Substitutions in a minibinder against an LprI family protein

A helical glutamate, ringed in the starting model by lysine and tyrosine side chains from the binder, was the most distinctive residue of this site. The target was a lysozyme inhibitor LprI family protein from Eubacteriales, possibly a single domain of it, and the binder had 81 residues. All structures and binding changes came from a computational model that assessed predicted interfaces, and none was measured.

Target sequence: MKNIVTSNKDFNKLFVNNPIDKAYLAEMEKATSTADMIKVNEKYTKLWQTEIDSGYKKLLAKAPESKKKSYQKRQERWVKGTPDDLKKIAEKAQSAGAMAQLEASGETMEFYRERAAAIYKNLFTHDPKFTYAYSAKK

Starting binder: MSVEEAKEKLEKYLSLGEDVAEKVQSGGSIDEEEEVILAKAIFYFNNAASLAGEENVSEEIKKAYRRFKEAFELIDELESS

Computed backbone of the complex, before any changes:
Amino acid sequence: MKNIVTSNKDFNKLFVNNPIDKAYLAEMEKATSTADMIKVNEKYTKLWQTEIDSGYKKLLAKAPESKKKSYQKRQERWVKGTPDDLKKIAEKAQSAGAMAQLEASGETMEFYRERAAAIYKNLFTHDPKFTYAYSAKK
Amino acid sequence: MSVEEAKEKLEKYLSLGEDVAEKVQSGGSIDEEEEVILAKAIFYFNNAASLAGEENVSEEIKKAYRRFKEAFELIDELESS
Repeated sequence: MKNIVTSNKDFNKLFVNNPIDKAYLAEMEKATSTADMIKVNEKYTKLWQTEIDSGYKKLLAKAPESKKKSYQKRQERWVKGTPDDLKKIAEKAQSAGAMAQLEASGETMEFYRERAAAIYKNLFTHDPKFTYAYSAKK
Repeated sequence: MSVEEAKEKLEKYLSLGEDVAEKVQSGGSIDEEEEVILAKAIFYFNNAASLAGEENVSEEIKKAYRRFKEAFELIDELESS
């Protein structure tokens, strides 16, 4: 799991303690097989996709009008580029073994996590008390 | 995760991971539990190295990581054949 460091030190302090990473690490510790670890990566890939969608909506709702088009263009560019980025990750896992699949699943989760972090960094500048979509008590 | 928690997890899996890597590299059979130990050793190394910064990780620990990755690749080769 990558330590995400941005130019905004206050955001970095908030994000390093995010509840999604905390839950992910707890589930990884409980995993009893490489197949379980892959399933954890797949679960948190979906959770980070939800954070991207939710965070982007909050970003557009909170951003000043002068910034909305820039954020929309960046998101469109990210969506358009995603199939190629995912293809590159899949190409690294060309071997059929469980270990290669585990590595690829982790890189896929990090791909979405990094985009969510970039969205939340921007949201933080307009709404420093933003909330995640994720809830720890489910 | 705190730096202290990351250190504890890494310390736990460094020794266990080296035992598994030695067994793989000696041509021994490993079970599913041993396989996940190696996977977790790599996982917690990456967590700790990311938090500390690569320049702050000892050469001894980096050498163990490279050994874990090599053993991981050997397991994949055996499973693919």

That glutamate, target Glu29, faced the binder's first and second helices. The second helix also ran past target Tyr24, Leu25, Met28, Met37 and the loop from Ala31 to Ser33. The third lay against target Gly97 to Glu103.

Round 1. With arginine in place of binder Lys40 and valine in place of Leu51, both in the second helix, predicted recognition of the target deteriorated sharply. Lys40 had hydrogen bonded to the backbone of target Glu29 and Ala31 while resting against Met37. Arginine kept those bonds and reached the Met28 backbone, but left Met37. Val51 still touched target Asn3, although binder Asn47 lost its bond to target Met1. The starting design stayed.

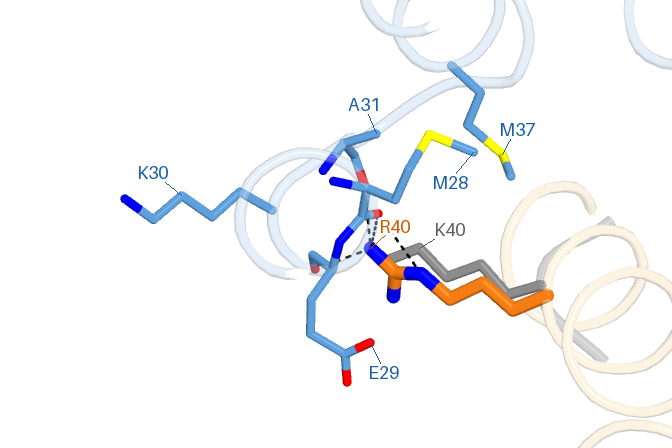
Arginine in place of binder Lys40 near target Met28, Glu29, Ala31 and Met37, with the old side chain gray, the new one orange and target residues blue. Only one of the repeated predictions is pictured each time, with dashes for its possible hydrogen bonds; the text follows the consensus of the predictions, so the two can differ.

Round 2. Following substitution of glutamate in place of Asp76 and alanine in place of Ser80, in the binder's third helix, the complex showed essentially unchanged predicted binding. The longer acid still bonded to the target backbone, at Ala98 and Met99 instead of Met99 and Ala100. Ser80 had only grazed the target, so it probably had little to lose. Neither substitution was kept.

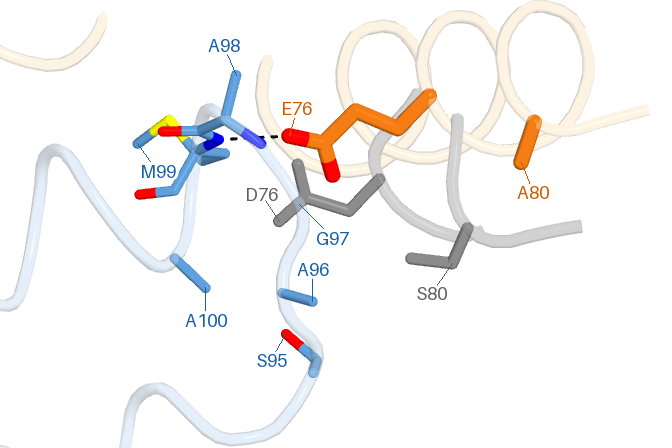
Glutamate in place of binder Asp76 and alanine in place of Ser80, beside target Ser95 to Ala100.

Round 3. Glutamate in place of binder Val36, with leucine in place of Phe72: a probable large impairment. Val36 had nestled against target Thr32, Ser33 and Met37, and Phe72 against Met99. The variant could not be placed reliably on the target, so its contacts were unknown. A charge in valine's close quarters may have been costly.

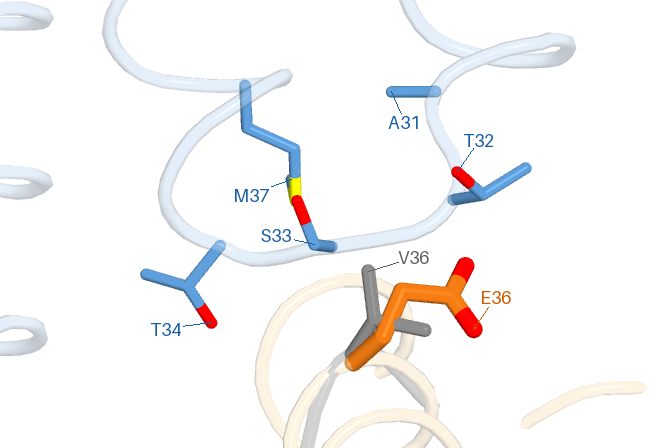
Glutamate in place of binder Val36, near target Thr32, Ser33 and Met37.

Round 4. With asparagine in place of binder Val36 and leucine again in place of Phe72, the predicted grip was looser than that of the best design so far. Asn36 bonded to the target Ala31 backbone, but both it and binder Ala39 lost touch with Met37. Leu72 still met target Met99. Only position 36 differed from round 3, so the neutral amide appeared better tolerated there than the longer acid.

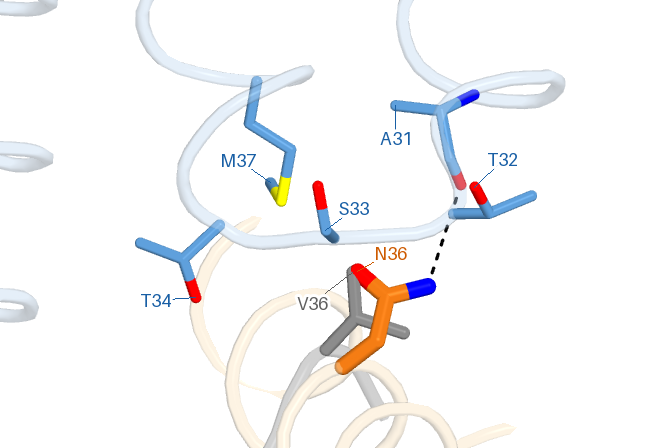
Asparagine in place of binder Val36, near target Ala31, Thr32, Ser33 and Met37.

Round 5. Given aspartate in place of binder Glu32 and serine in place of Asp76, recognition was predicted to deteriorate. Asp32, in the second helix, no longer reached target Ser33. Ser76 merely brushed target Gly97 and Met99, without aspartate's backbone hydrogen bonds. Both side chains had shortened, and either loss of reach could have mattered.

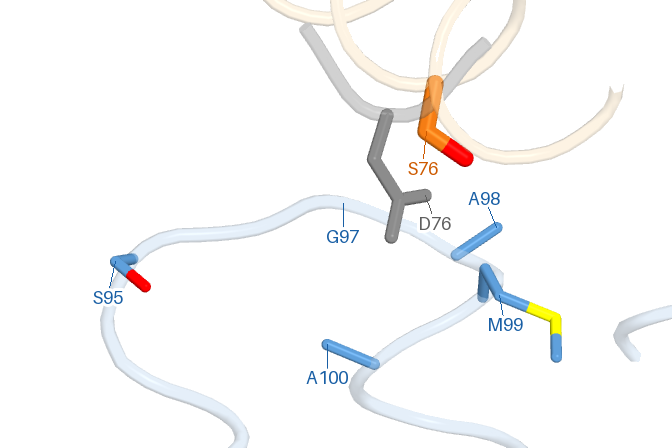
Serine in place of binder Asp76, near target Gly97, Met99 and Ala100.

Round 6. Following arginine in place of binder Lys9 and glutamine in place of Lys40, the complex showed greatly impaired predicted binding. Arg9 preserved the first helix's salt bridge to target Glu29. Gln40 stayed against target Met37 but traded the backbone bonds at Glu29 and Ala31 for one at Met28, and binder Tyr44 lost its bond to Glu29. The contacts made position 40 the likelier cause.

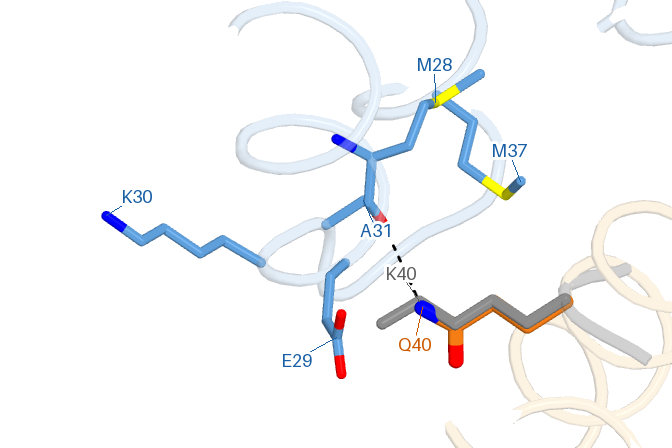
Glutamine in place of binder Lys40, near target Met28, Glu29, Ala31 and Met37.

Round 7. Isoleucine in place of binder Phe72, with glutamine in place of Asp76: a probable large impairment. Ile72 remained against target Met99. Gln76 gave up the backbone bonds, instead touching target Ala100 and bonding to Glu103, and binder Lys12 lost its salt bridge to Glu29. Together with rounds 2 and 5, this suggested that an acid at 76 suited the target's backbone NH groups.

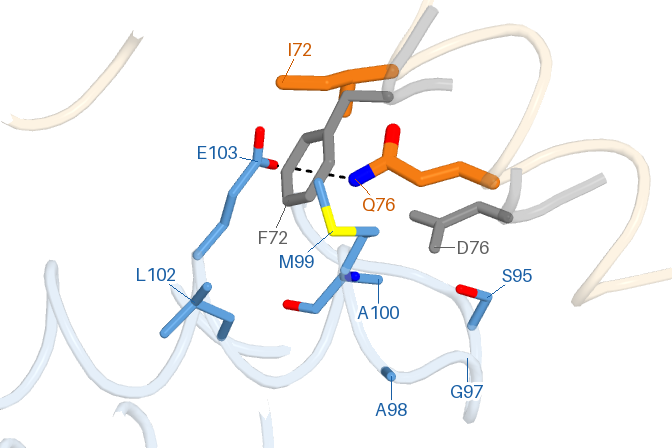
Isoleucine in place of binder Phe72 and glutamine in place of Asp76, near target Met99, Ala100 and Glu103.

Round 8. With isoleucine in place of binder Lys40 and arginine in place of Lys69, the modelled grip was far looser. Arg69, in the third helix, kept the salt bridge to target Glu103. Ile40 still touched target Met37 but had no side-chain donor for backbone carbonyls. Binder Lys12, Glu32 and Val36 also lost contacts, suggesting a disturbance beyond the substituted positions.

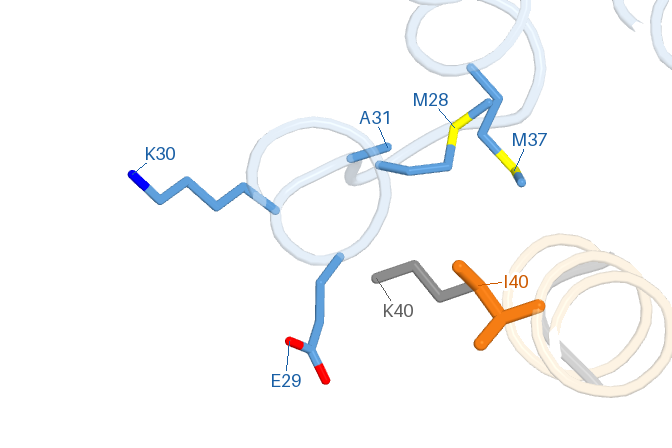
Isoleucine in place of binder Lys40, near target Glu29, Ala31 and Met37.

Round 9. When arginine stood in place of binder Lys40 and valine in place of Phe72, predicted recognition deteriorated. Arginine again held the backbone of target Glu29 and Ala31 but left Met37, while Val72 still touched Met99. Keeping the charge and those bonds was apparently not enough in this pairing. The starting design remained the best design so far.

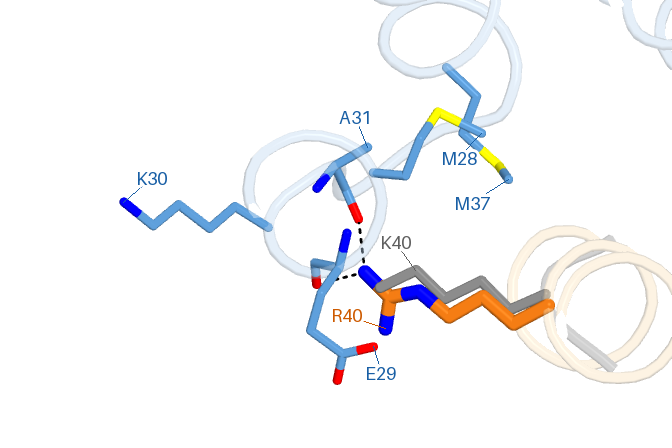
Arginine in place of binder Lys40, near target Glu29, Ala31 and Met37.

Round 10. Following leucine in place of binder Met1 and tyrosine in place of Phe43, the complex showed severely impaired predicted binding. The binder's N-terminal methionine had touched target Leu25, while Phe43, in the second helix, had lain against Tyr24, Leu25 and Met28. No trustworthy arrangement emerged for the variant. A hydroxyl may have fitted that hydrophobic patch poorly, though its effect was not isolated.

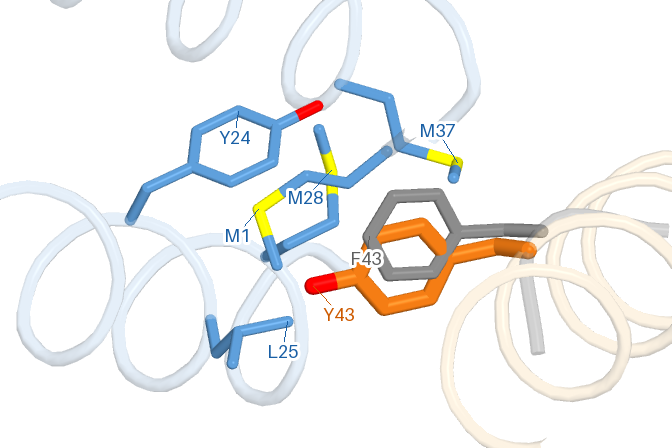
Tyrosine in place of binder Phe43, near target Tyr24, Leu25 and Met28.

Round 11. Tyrosine in place of binder Lys69, with methionine in place of Phe72: a probable improvement. Tyr69 replaced the salt bridge to target Glu103 with a hydrogen bond and laid its ring against Glu103 and Met99. Flexible Met72 kept the Met99 contact, and binder Tyr13 engaged target Glu29. Fuller cover of the greasy Met99 side chain may have helped, though neither substitution could be credited alone. Both were carried forward in the new best design so far.

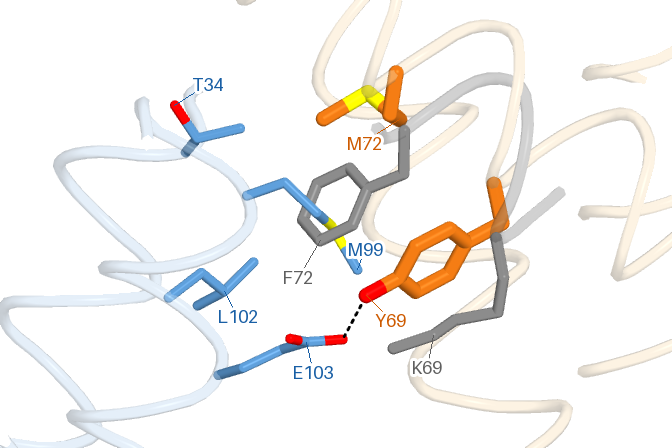
Tyrosine in place of binder Lys69 and methionine in place of Phe72, near target Met99 and Glu103.

Round 12. With tryptophan in place of binder Lys40 and tyrosine in place of Met72, the predicted grip was far looser than that of the round 11 design. The model could not settle on a placement. Rigid rings had replaced flexible chains beside target Glu29, Ala31 and Met37 and beside Met99, so crowding was plausible but unconfirmed.

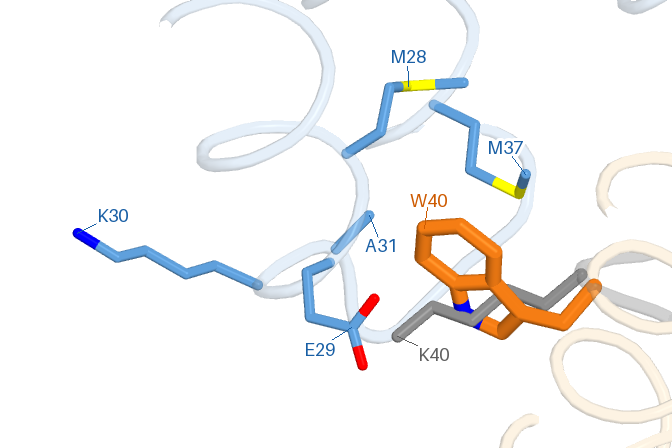
Tryptophan in place of binder Lys40, near target Glu29, Ala31 and Met37.

Round 13. Given phenylalanine in place of binder Tyr69 and glutamine in place of Met72, recognition was expected to deteriorate sharply. Without the hydroxyl, the ring could not bond to target Glu103, hardly touched it and left Met99. Gln72 still met Met99, but with a polar tip, and binder Tyr13 disengaged from Glu29. The hydroxyl may have helped seat the ring.

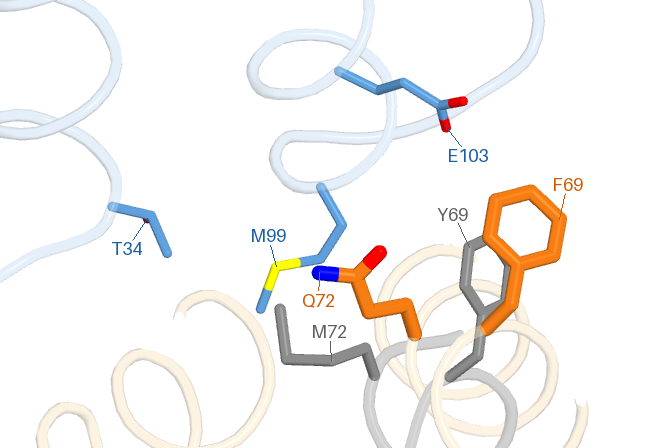
Phenylalanine in place of binder Tyr69 and glutamine in place of Met72, near target Met99 and Glu103.

Round 14. Following glutamine in place of binder Glu35 and alanine in place of Val36, the complex showed improved predicted binding. Gln35 lay against target Thr34 as glutamate had. Ala36 kept Thr32 and Ser33 but no longer reached Met37. No contact was gained to explain the result, though less charge or less bulk may have eased the approach. Both substitutions joined the best design so far.

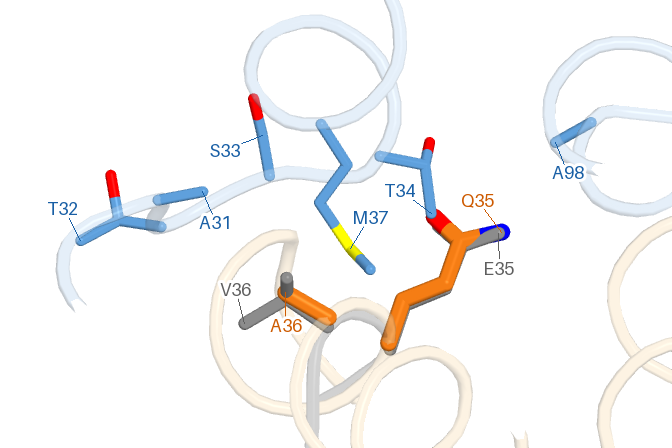
Glutamine in place of binder Glu35 and alanine in place of Val36, near target Thr32, Ser33, Thr34 and Met37.

Round 15. Asparagine in place of binder Glu32, with leucine in place of Ala39: a probable large impairment relative to the round 14 design. Asn32 only skimmed target Thr32 and Ser33. Leu39 extended beyond target Met37 to Thr34, Met99 and Leu102, but binder Ile42 lost Met99 and Lys40 lay less closely against Glu29. The larger side chain may have wedged the surfaces apart despite its added contacts.

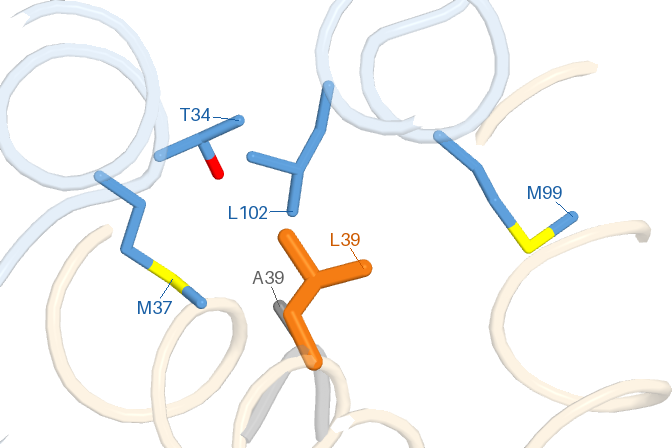
Leucine in place of binder Ala39, near target Thr34, Met37, Met99 and Leu102.

Round 16. With asparagine in place of binder Lys9 and methionine in place of Lys40, the computed grip was much looser. Asn9 lost the salt bridge to target Glu29. Met40 rested against target Met28 and Met37 without the backbone bonds, and binder Tyr13 left Glu29. New backbone bonds from binder Asp76 and Glu79 apparently could not offset the loss of positive charge around that glutamate.

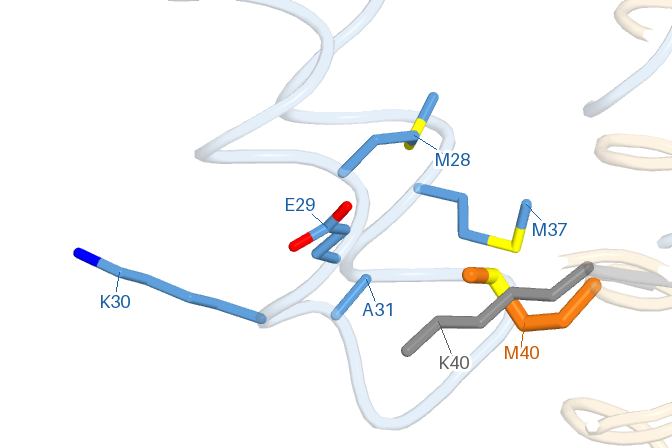
Methionine in place of binder Lys40, near target Met28, Glu29 and Met37.

Round 17. With glutamine in place of binder Met1 and leucine in place of Glu33, predicted recognition continued about unaltered. Gln1 still touched target Leu25 and added a backbone-to-backbone bond with Val16. Leu33, in the second helix, leaned on target Thr32, which glutamate had scarcely reached. These additions brought no net benefit and were not kept.

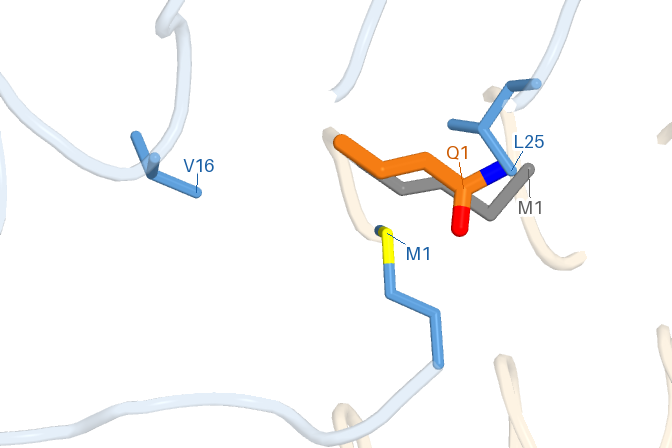
Glutamine in place of binder Met1, near target Val16 and Leu25.

Round 18. Following arginine in place of binder Lys40 and leucine in place of Phe43, the complex showed greatly impaired predicted binding. Arg40 bonded to the backbone of target Met28 and Ala31, losing the Glu29 backbone bond and, once more, Met37. Leu43 kept target Met28 but lost Tyr24 and Leu25, probably because it lacked the ring's breadth.

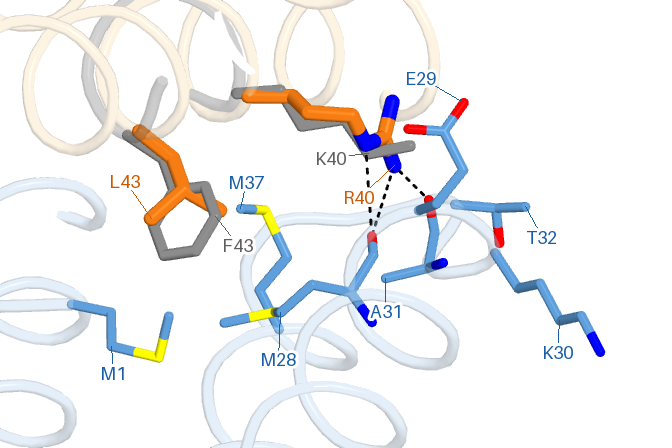
Arginine in place of binder Lys40 and leucine in place of Phe43, near target Met28, Glu29, Ala31 and Met37.

The round 14 design was the best overall, carrying Gln35, Ala36, Tyr69 and Met72. Its predicted binding was far better than that of the start, and its interface was modelled with confidence.

Final binder: MSVEEAKEKLEKYLSLGEDVAEKVQSGGSIDEEEQAILAKAIFYFNNAASLAGEENVSEEIKKAYRRFYEAMELIDELESS

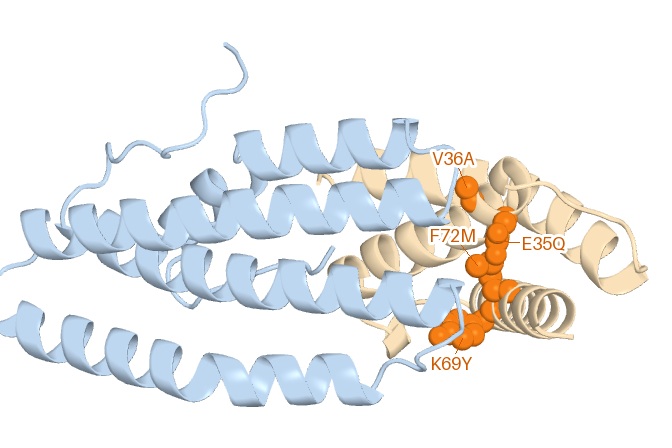
The whole final complex, with the target pale blue, the binder pale orange and side chains that differ from the start as orange spheres.

Every substitution came in a pair, so preferences at single positions remained inferences. The predictions favored surrounding target Glu29 with positive charges and hydrogen-bond donors, supplied by binder Lys9, Lys12, Tyr13 and Tyr44. They most consistently favored lysine at 40, the only residue modelled there that both bonded to the backbone of target Glu29 and Ala31 and touched Met37. Every variant replacing it fared worse, even with arginine.

On the hydrophobic surfaces, the predictions favored phenylalanine at binder position 43 against target Tyr24, Leu25 and Met28, and small alanines at 36 and 39 beside Thr32, Ser33 and Met37, with neutral Gln35 against Thr34. Around target Met99 and Glu103 they favored Tyr69 paired with Met72, and an acid at 76 for the nearby backbone. They disfavored variants with a charge or amide at 36, added bulk at 39, tyrosine or leucine at 43, or a shorter side chain at 32.